Engineer: How does a nanobody grip a mostly helical surface where acidic side chains lie among histidines and nonpolar groups? That is the problem posed by this site on ACP phosphodiesterase from Bacteroidota.

The target sequence is MNYLAHIFLSFGDEKVAIGNVIADFVKGKKLNNYETDIRKGILIHREIDSFTDQHSLVRQGKRRLSAYRHYSGVIMDMYYDHLLAKNWSKYSDEPLQEFTSRYYRLFSDHRELIPDKANYLLYHMSRGDWLYNYQFEEGLHAALSGMAKRTPYESGMEHAITELKRDMDVLEEEFAVFFDEIIHHIHIFTAQLEAE

The starting nanobody is QVQLVESGGGLVQAGGSLRLSCVVSGSVSRIYRMGWYRQAPGKQRELVAAIDSLGRTYYVDSVKGRFTISKDNAKKTVYLQMNSLKPEDTADYFCNLRSQDPKNPKVWGQGTQVTVSS

Analyst: It has to cover nonpolar surface without stranding charges away from water. All structures and outcomes here are computed predictions rather than measurements. Numbering runs sequentially along each chain, not by an antibody scheme.

Engineer: Take the binder changes R30Y and Y32F in CDR1, with Y58D in CDR2.

Analyst: Arg30 forms a salt bridge with target Asp93, Tyr32 touches target Phe11 and His187, and Tyr58 meets target Ile188 and Gln192. The mutant comes out far behind in the prediction, with no reliable placement. A carboxylate beside nonpolar Ile188 may be costly, but the changes aren't separated.

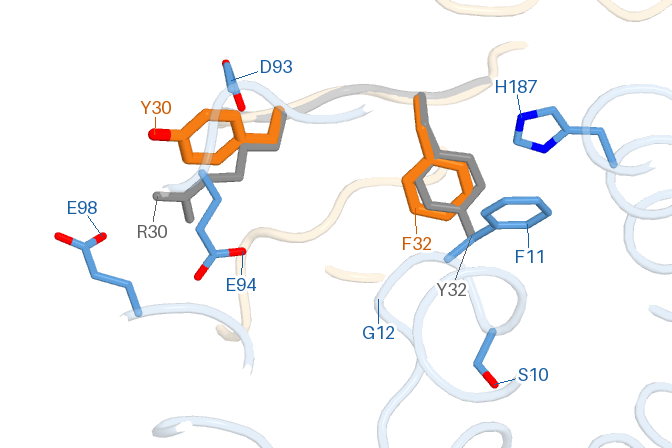
Y32F and R30Y are overlaid on the earlier pose, with old side chains gray, new ones orange, and target residues, including Phe11 and Asp93, blue. The close-ups each come from a single predicted structure, whose polar contacts are dashed; the text follows the consensus of the predictions, so the two can differ.

Engineer: And Y32F alone?

Analyst: Tyr32 also hydrogen-bonds to the backbone of target Phe11. Removing its hydroxyl is predicted to stabilize the complex, making this the best design so far. Phe32 lies against target Phe11, Gly12 and Asp13, so this loop may prefer a plain ring.

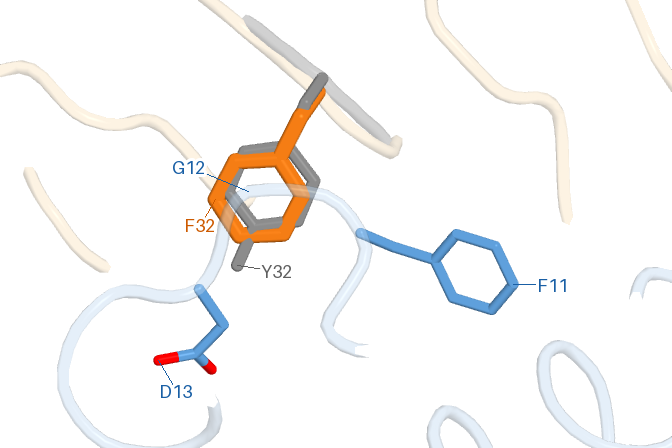
Y32F is shown by target Phe11, Gly12 and Asp13, with the old binder overlaid on the new pose.

Engineer: Building on that, what about R56M in CDR2?

Analyst: Arg56 now only grazes target Tyr91 and Ile183. The mutant comes out behind in the prediction and is dropped. Met56 finds no lasting partner, and such faint contacts don't explain the loss.

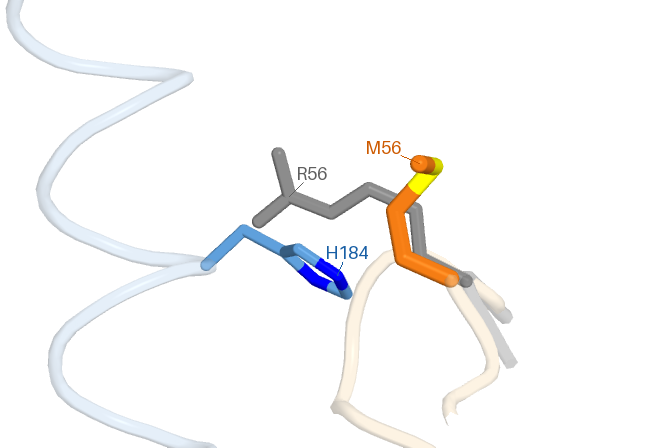
R56M appears near target His184, with the old binder overlaid on the new pose.

Engineer: What does Y58L do?

Analyst: Tyr58 currently rests on target His184, His187 and Ile188. Leucine is predicted to destabilize the complex. It keeps the latter two contacts but loses His184, suggesting that a broad ring covers this helix better.

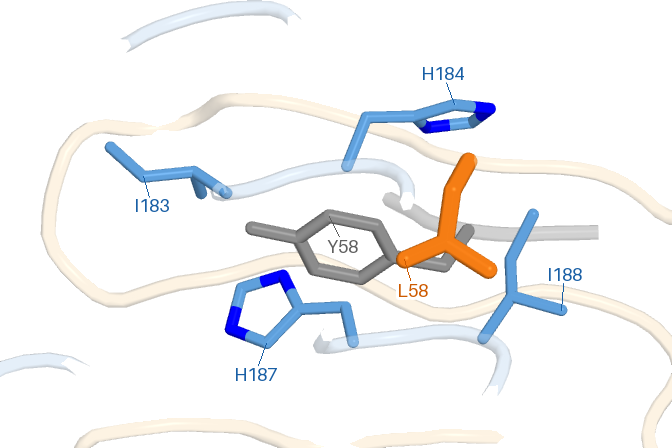
Y58L is shown with target His184, His187 and Ile188.

Engineer: And N96A, in CDR3?

Analyst: Asn96 just brushes target Glu194. Alanine comes out far behind in the prediction, leaving the binder's position uncertain. That contact hardly accounts for it; perhaps asparagine supports the shape of CDR3.

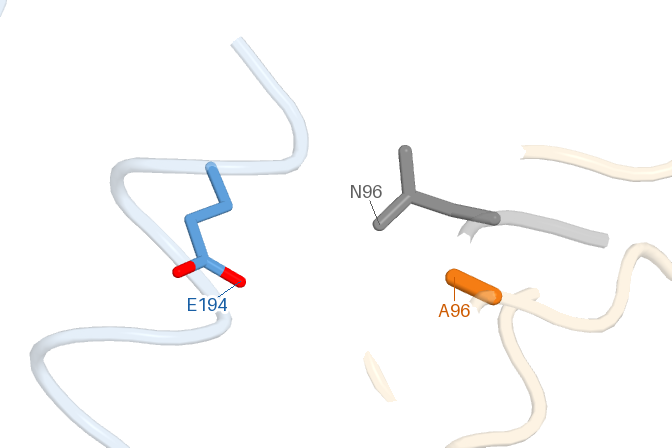
N96A is shown near target Glu194.

Engineer: Suppose R33L in CDR1, R56M and D101S in CDR3 come together.

Analyst: Arg33 touches target Ala191, Arg56 skims the surface, and Asp101 has no regular partner. The mutant comes out ahead in the prediction and becomes the best design so far. The binder shifts, setting Leu33 on target His187 and Ile188, and Met56 on target His184. Binder Asp52 gains a hydrogen bond to that same His184, and Arg30 regains its bridge to target Asp93. Nonpolar packing along the helix plausibly helps, though no change earns sole credit, and R56M alone is unfavorable in the earlier setting.

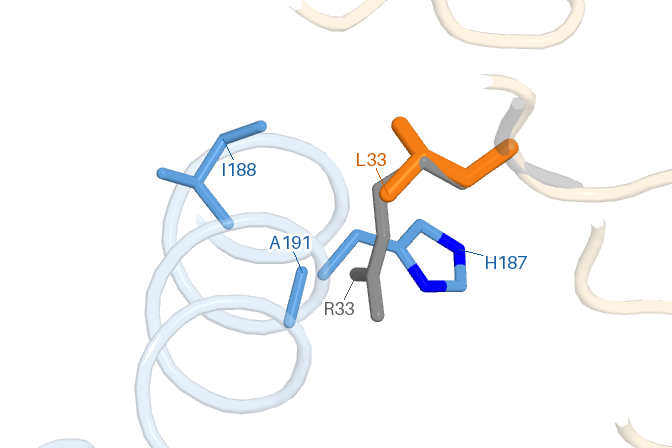
R33L appears with target His187, Ile188 and Ala191, with the old binder overlaid on the new pose.

Engineer: From there, how does Y58K fare?

Analyst: Tyr58 lies on target Ile188 and hydrogen-bonds to target Gln192. Lysine is predicted to destabilize the complex greatly. No dependable pose emerges, possibly because a flexible, charged chain replaces the ring's packing poorly.

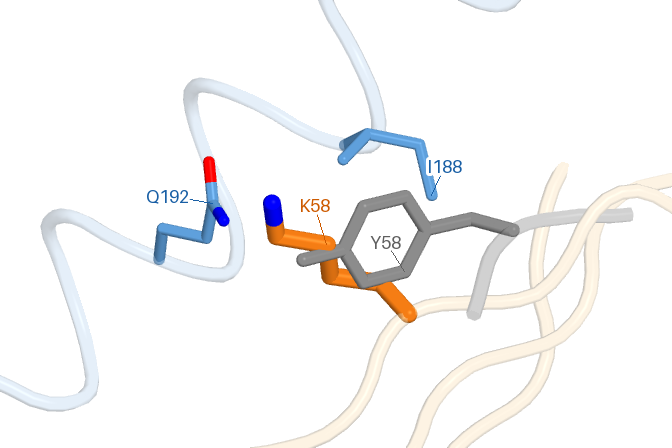
Y58K is shown with target Ile188 and Gln192.

Engineer: And Y58W?

Analyst: It replaces the same tyrosine contacts and comes out about level in the prediction, so Tyr58 stays. Tryptophan covers target Ile188 and Gln192, and its larger face may offset the missing hydrogen bond.

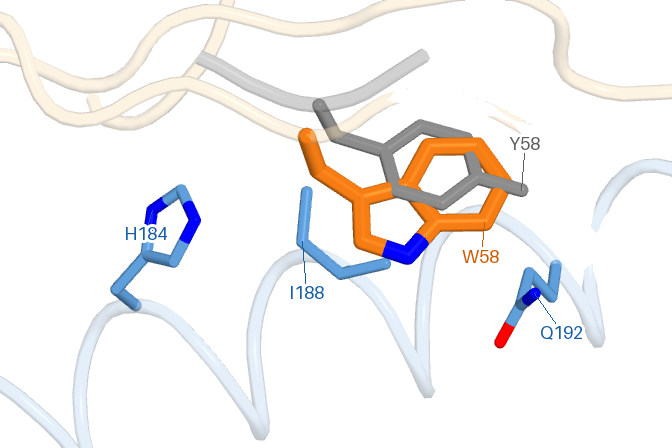
Y58W is shown with target His184, Ile188 and Gln192.

Engineer: What about L54Y in CDR2 with K106N in CDR3?

Analyst: Leu54 touches target Asp180, while Lys106 forms a salt bridge with target Glu194. The pair falls far behind in the prediction. Tyr54 has no settled contact, and Asn106 hydrogen-bonds to Glu194. Lost packing or lost charge pairing could be responsible.

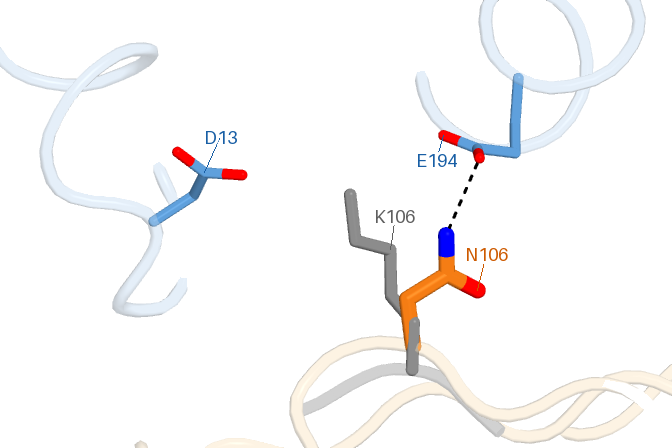
K106N is shown with target Asp13 and Glu194.

Engineer: Consider M56I with Y58F.

Analyst: Met56 rests on target His184, and Tyr58 spans target Ile188 and Gln192. Together the changes are predicted to destabilize the complex. Both residues still pack, but the Gln192 hydrogen bond disappears, as does one from binder Thr57's backbone to His184. Either the missing hydroxyl or isoleucine's branching might matter.

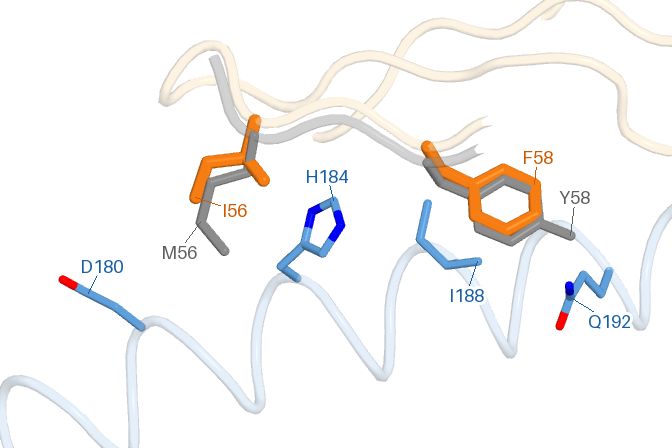
Y58F and M56I are shown with target His184, Ile188 and Gln192.

Engineer: What happens with F32Y, L33S and M56R?

Analyst: Phe32 touches target Phe11 and His187, Leu33 target His187 and Ile188, and Met56 target His184. This mutant comes out far behind in the prediction. Tyr32 meets target Phe8 and Phe11, and Arg56 bridges to target Asp180, but Ser33 misses Ile188. The new charge pair apparently cannot make up for reduced nonpolar cover.

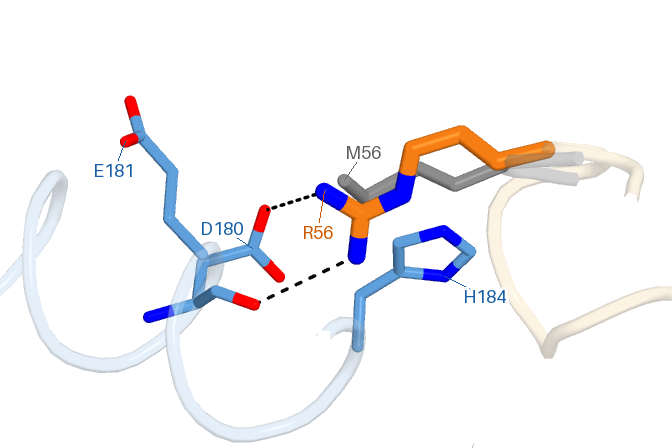
M56R is shown with target Asp180, Glu181 and His184.

Engineer: And R30K, L33Y and K106L?

Analyst: Arg30 pairs with target Asp93 and Lys106 with target Glu194, while Leu33 covers target His187 and Ile188. The combination is predicted to destabilize the complex. All retain those partners, but Leu106 cannot form a salt bridge, and binder Phe32 loses its packing. Tyrosine's bulk may displace its neighbor, though this mutant doesn't isolate that.

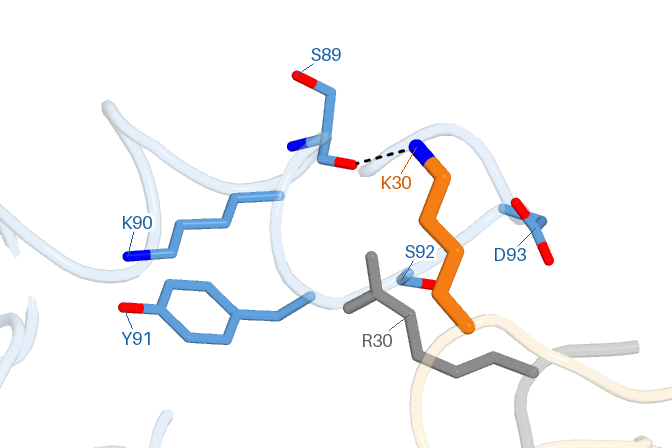
R30K appears near target Ser89 and Asp93, with the old binder overlaid on the new pose.

Engineer: How about R30K with S99A in CDR3?

Analyst: Arg30 bridges to target Asp93, and Ser99 has no persistent target contact. This pair is predicted to stabilize the complex and becomes the best design so far. Lys30 keeps the bridge, and Ala99 remains unengaged. Binder Leu47 gains target Ile188 and binder Arg98 hydrogen-bonds to target His187, although Lys106 loses its bridge. The benefit may be indirect, since contacts at the changed positions don't explain it.

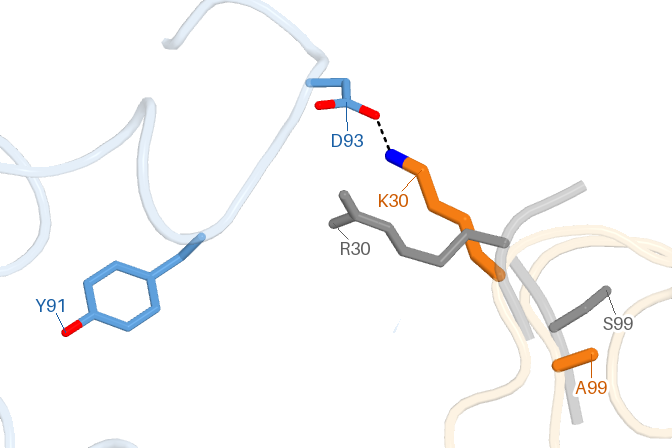
R30K and S99A are shown with target Tyr91 and Asp93.

Engineer: On that design, what does R98H do?

Analyst: Besides bonding to target His187, this CDR3 arginine lies across target Thr190 and Ala191 and pairs with target Glu194. Histidine comes out far behind in the prediction. It holds none of those contacts, probably because it is shorter and mostly neutral.

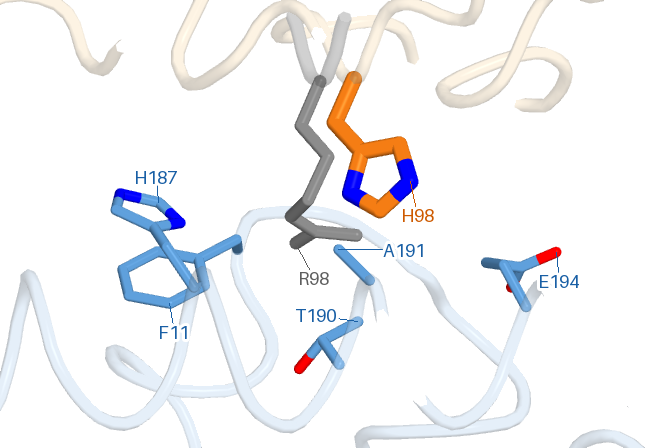
R98H is shown with target His187, Thr190, Ala191 and Glu194.

Engineer: And L33Y by itself?

Analyst: Leu33 sits on target His187 and Ile188. Tyrosine is predicted to destabilize the complex severely. It adds target Ala191, but the binder shifts, separating its Phe32 from His187 and its Leu47 from Ile188 and target Gln192. The ring seems too bulky here.

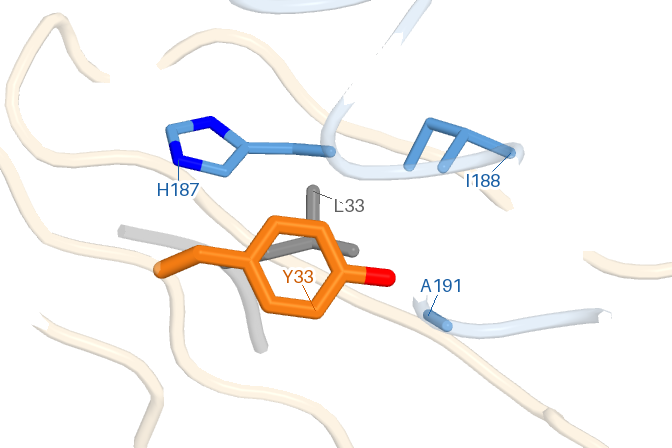
L33Y is shown with target His187, Ile188 and Ala191.

Engineer: What of M56R with K103H in CDR3?

Analyst: Met56 contacts target Glu181 and His184, while Lys103 grazes target Gly12 and Glu14. The mutant comes out behind in the prediction. Arg56 keeps His184 and bonds to target Asp180's backbone, but His103 has no stable partner. Binder Leu54 and Thr57 lose contacts, so arginine may unsettle CDR2 in this pose.

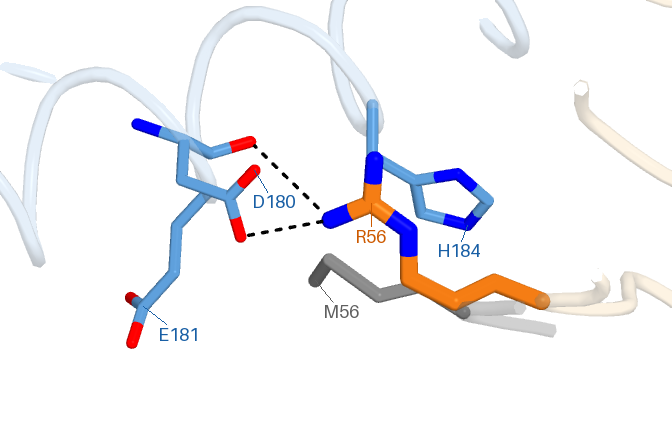
M56R is shown beside target Asp180, Glu181 and His184.

Engineer: How does F32L fare?

Analyst: Phe32 lies against target Phe11 and His187. Leucine is predicted to destabilize the complex. It touches both, while contacts elsewhere rearrange, so an aromatic face probably fits these rings better.

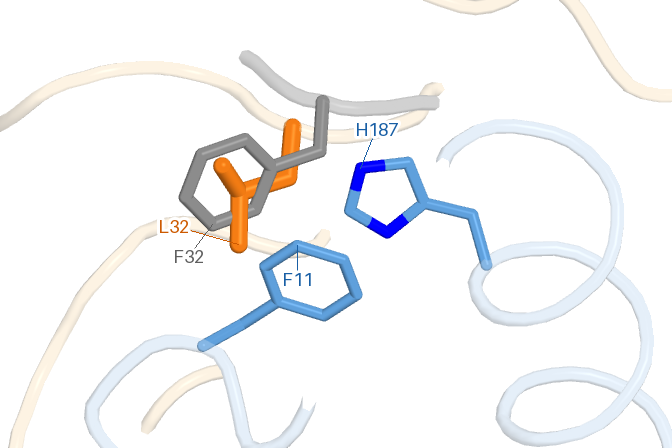
F32L is shown with target Phe11 and His187.

Engineer: And T57L in CDR2, with Y58R and R98L?

Analyst: Thr57's backbone bonds to target His184, Tyr58 meets target Ile188 and Gln192, and Arg98 reaches from target His187 to Glu194. The mutant lands far behind in the prediction. In a shifted pose, Leu57 is unengaged, Arg58 keeps only Ile188, and Leu98 touches target Phe11 and His187. Losing the hydrogen bonds and salt bridge likely contributes.

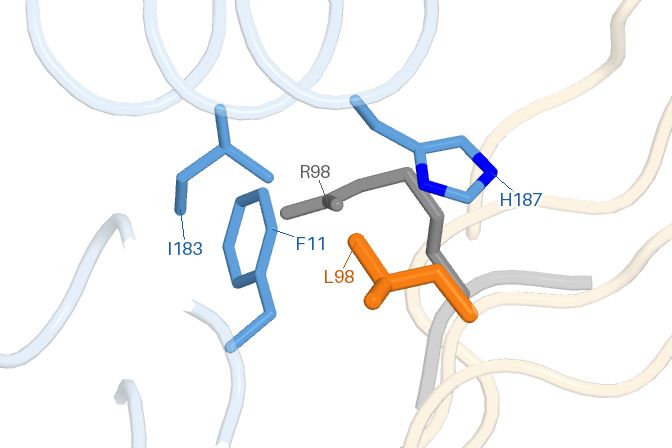
R98L appears with target Phe11, Ile183 and His187, with the old binder overlaid on the new pose.

Engineer: Which design is best overall?

Analyst: The one carrying R30K, Y32F, R33L, R56M, S99A and D101S, which comes out far ahead of the start in the prediction, with a confidently modelled interface.

Its sequence is QVQLVESGGGLVQAGGSLRLSCVVSGSVSKIFLMGWYRQAPGKQRELVAAIDSLGMTYYVDSVKGRFTISKDNAKKTVYLQMNSLKPEDTADYFCNLRAQSPKNPKVWGQGTQVTVSS

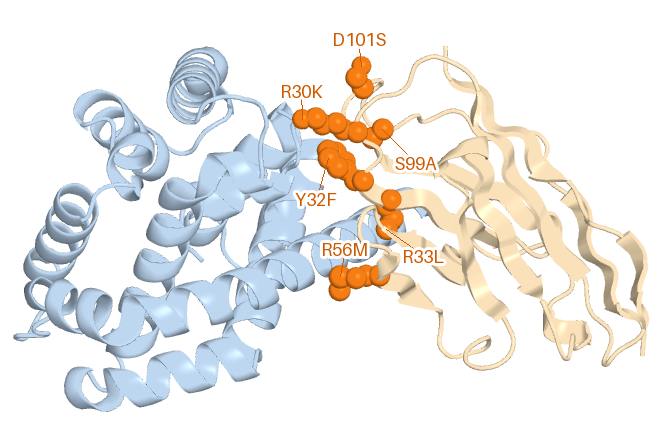
The whole final complex shows the target in pale blue, the binder in pale orange, and side chains that differ from the start as orange spheres.

Engineer: So what does this target want from a binder?

Analyst: The predictions favor closely fitted packing flanked by positive charges. On the binder, that means phenylalanine at 32 against target Phe11 and His187, a moderate nonpolar side chain such as leucine at 33 against target His187 and Ile188, and tyrosine or tryptophan at 58 over target Ile188 and Gln192. Arginine at 98 reaches target Glu194, and a positive residue at 30 pairs with target Asp93. Binder Asp52, Met56 and Thr57 gather around target His184, although methionine is favored only alongside other changes.

The predictions disfavor charge or leucine at 58, tyrosine at 33, histidine at 98 and alanine in place of Asn96. They also suggest that an added contact is worth little when it costs the neighboring residues theirs.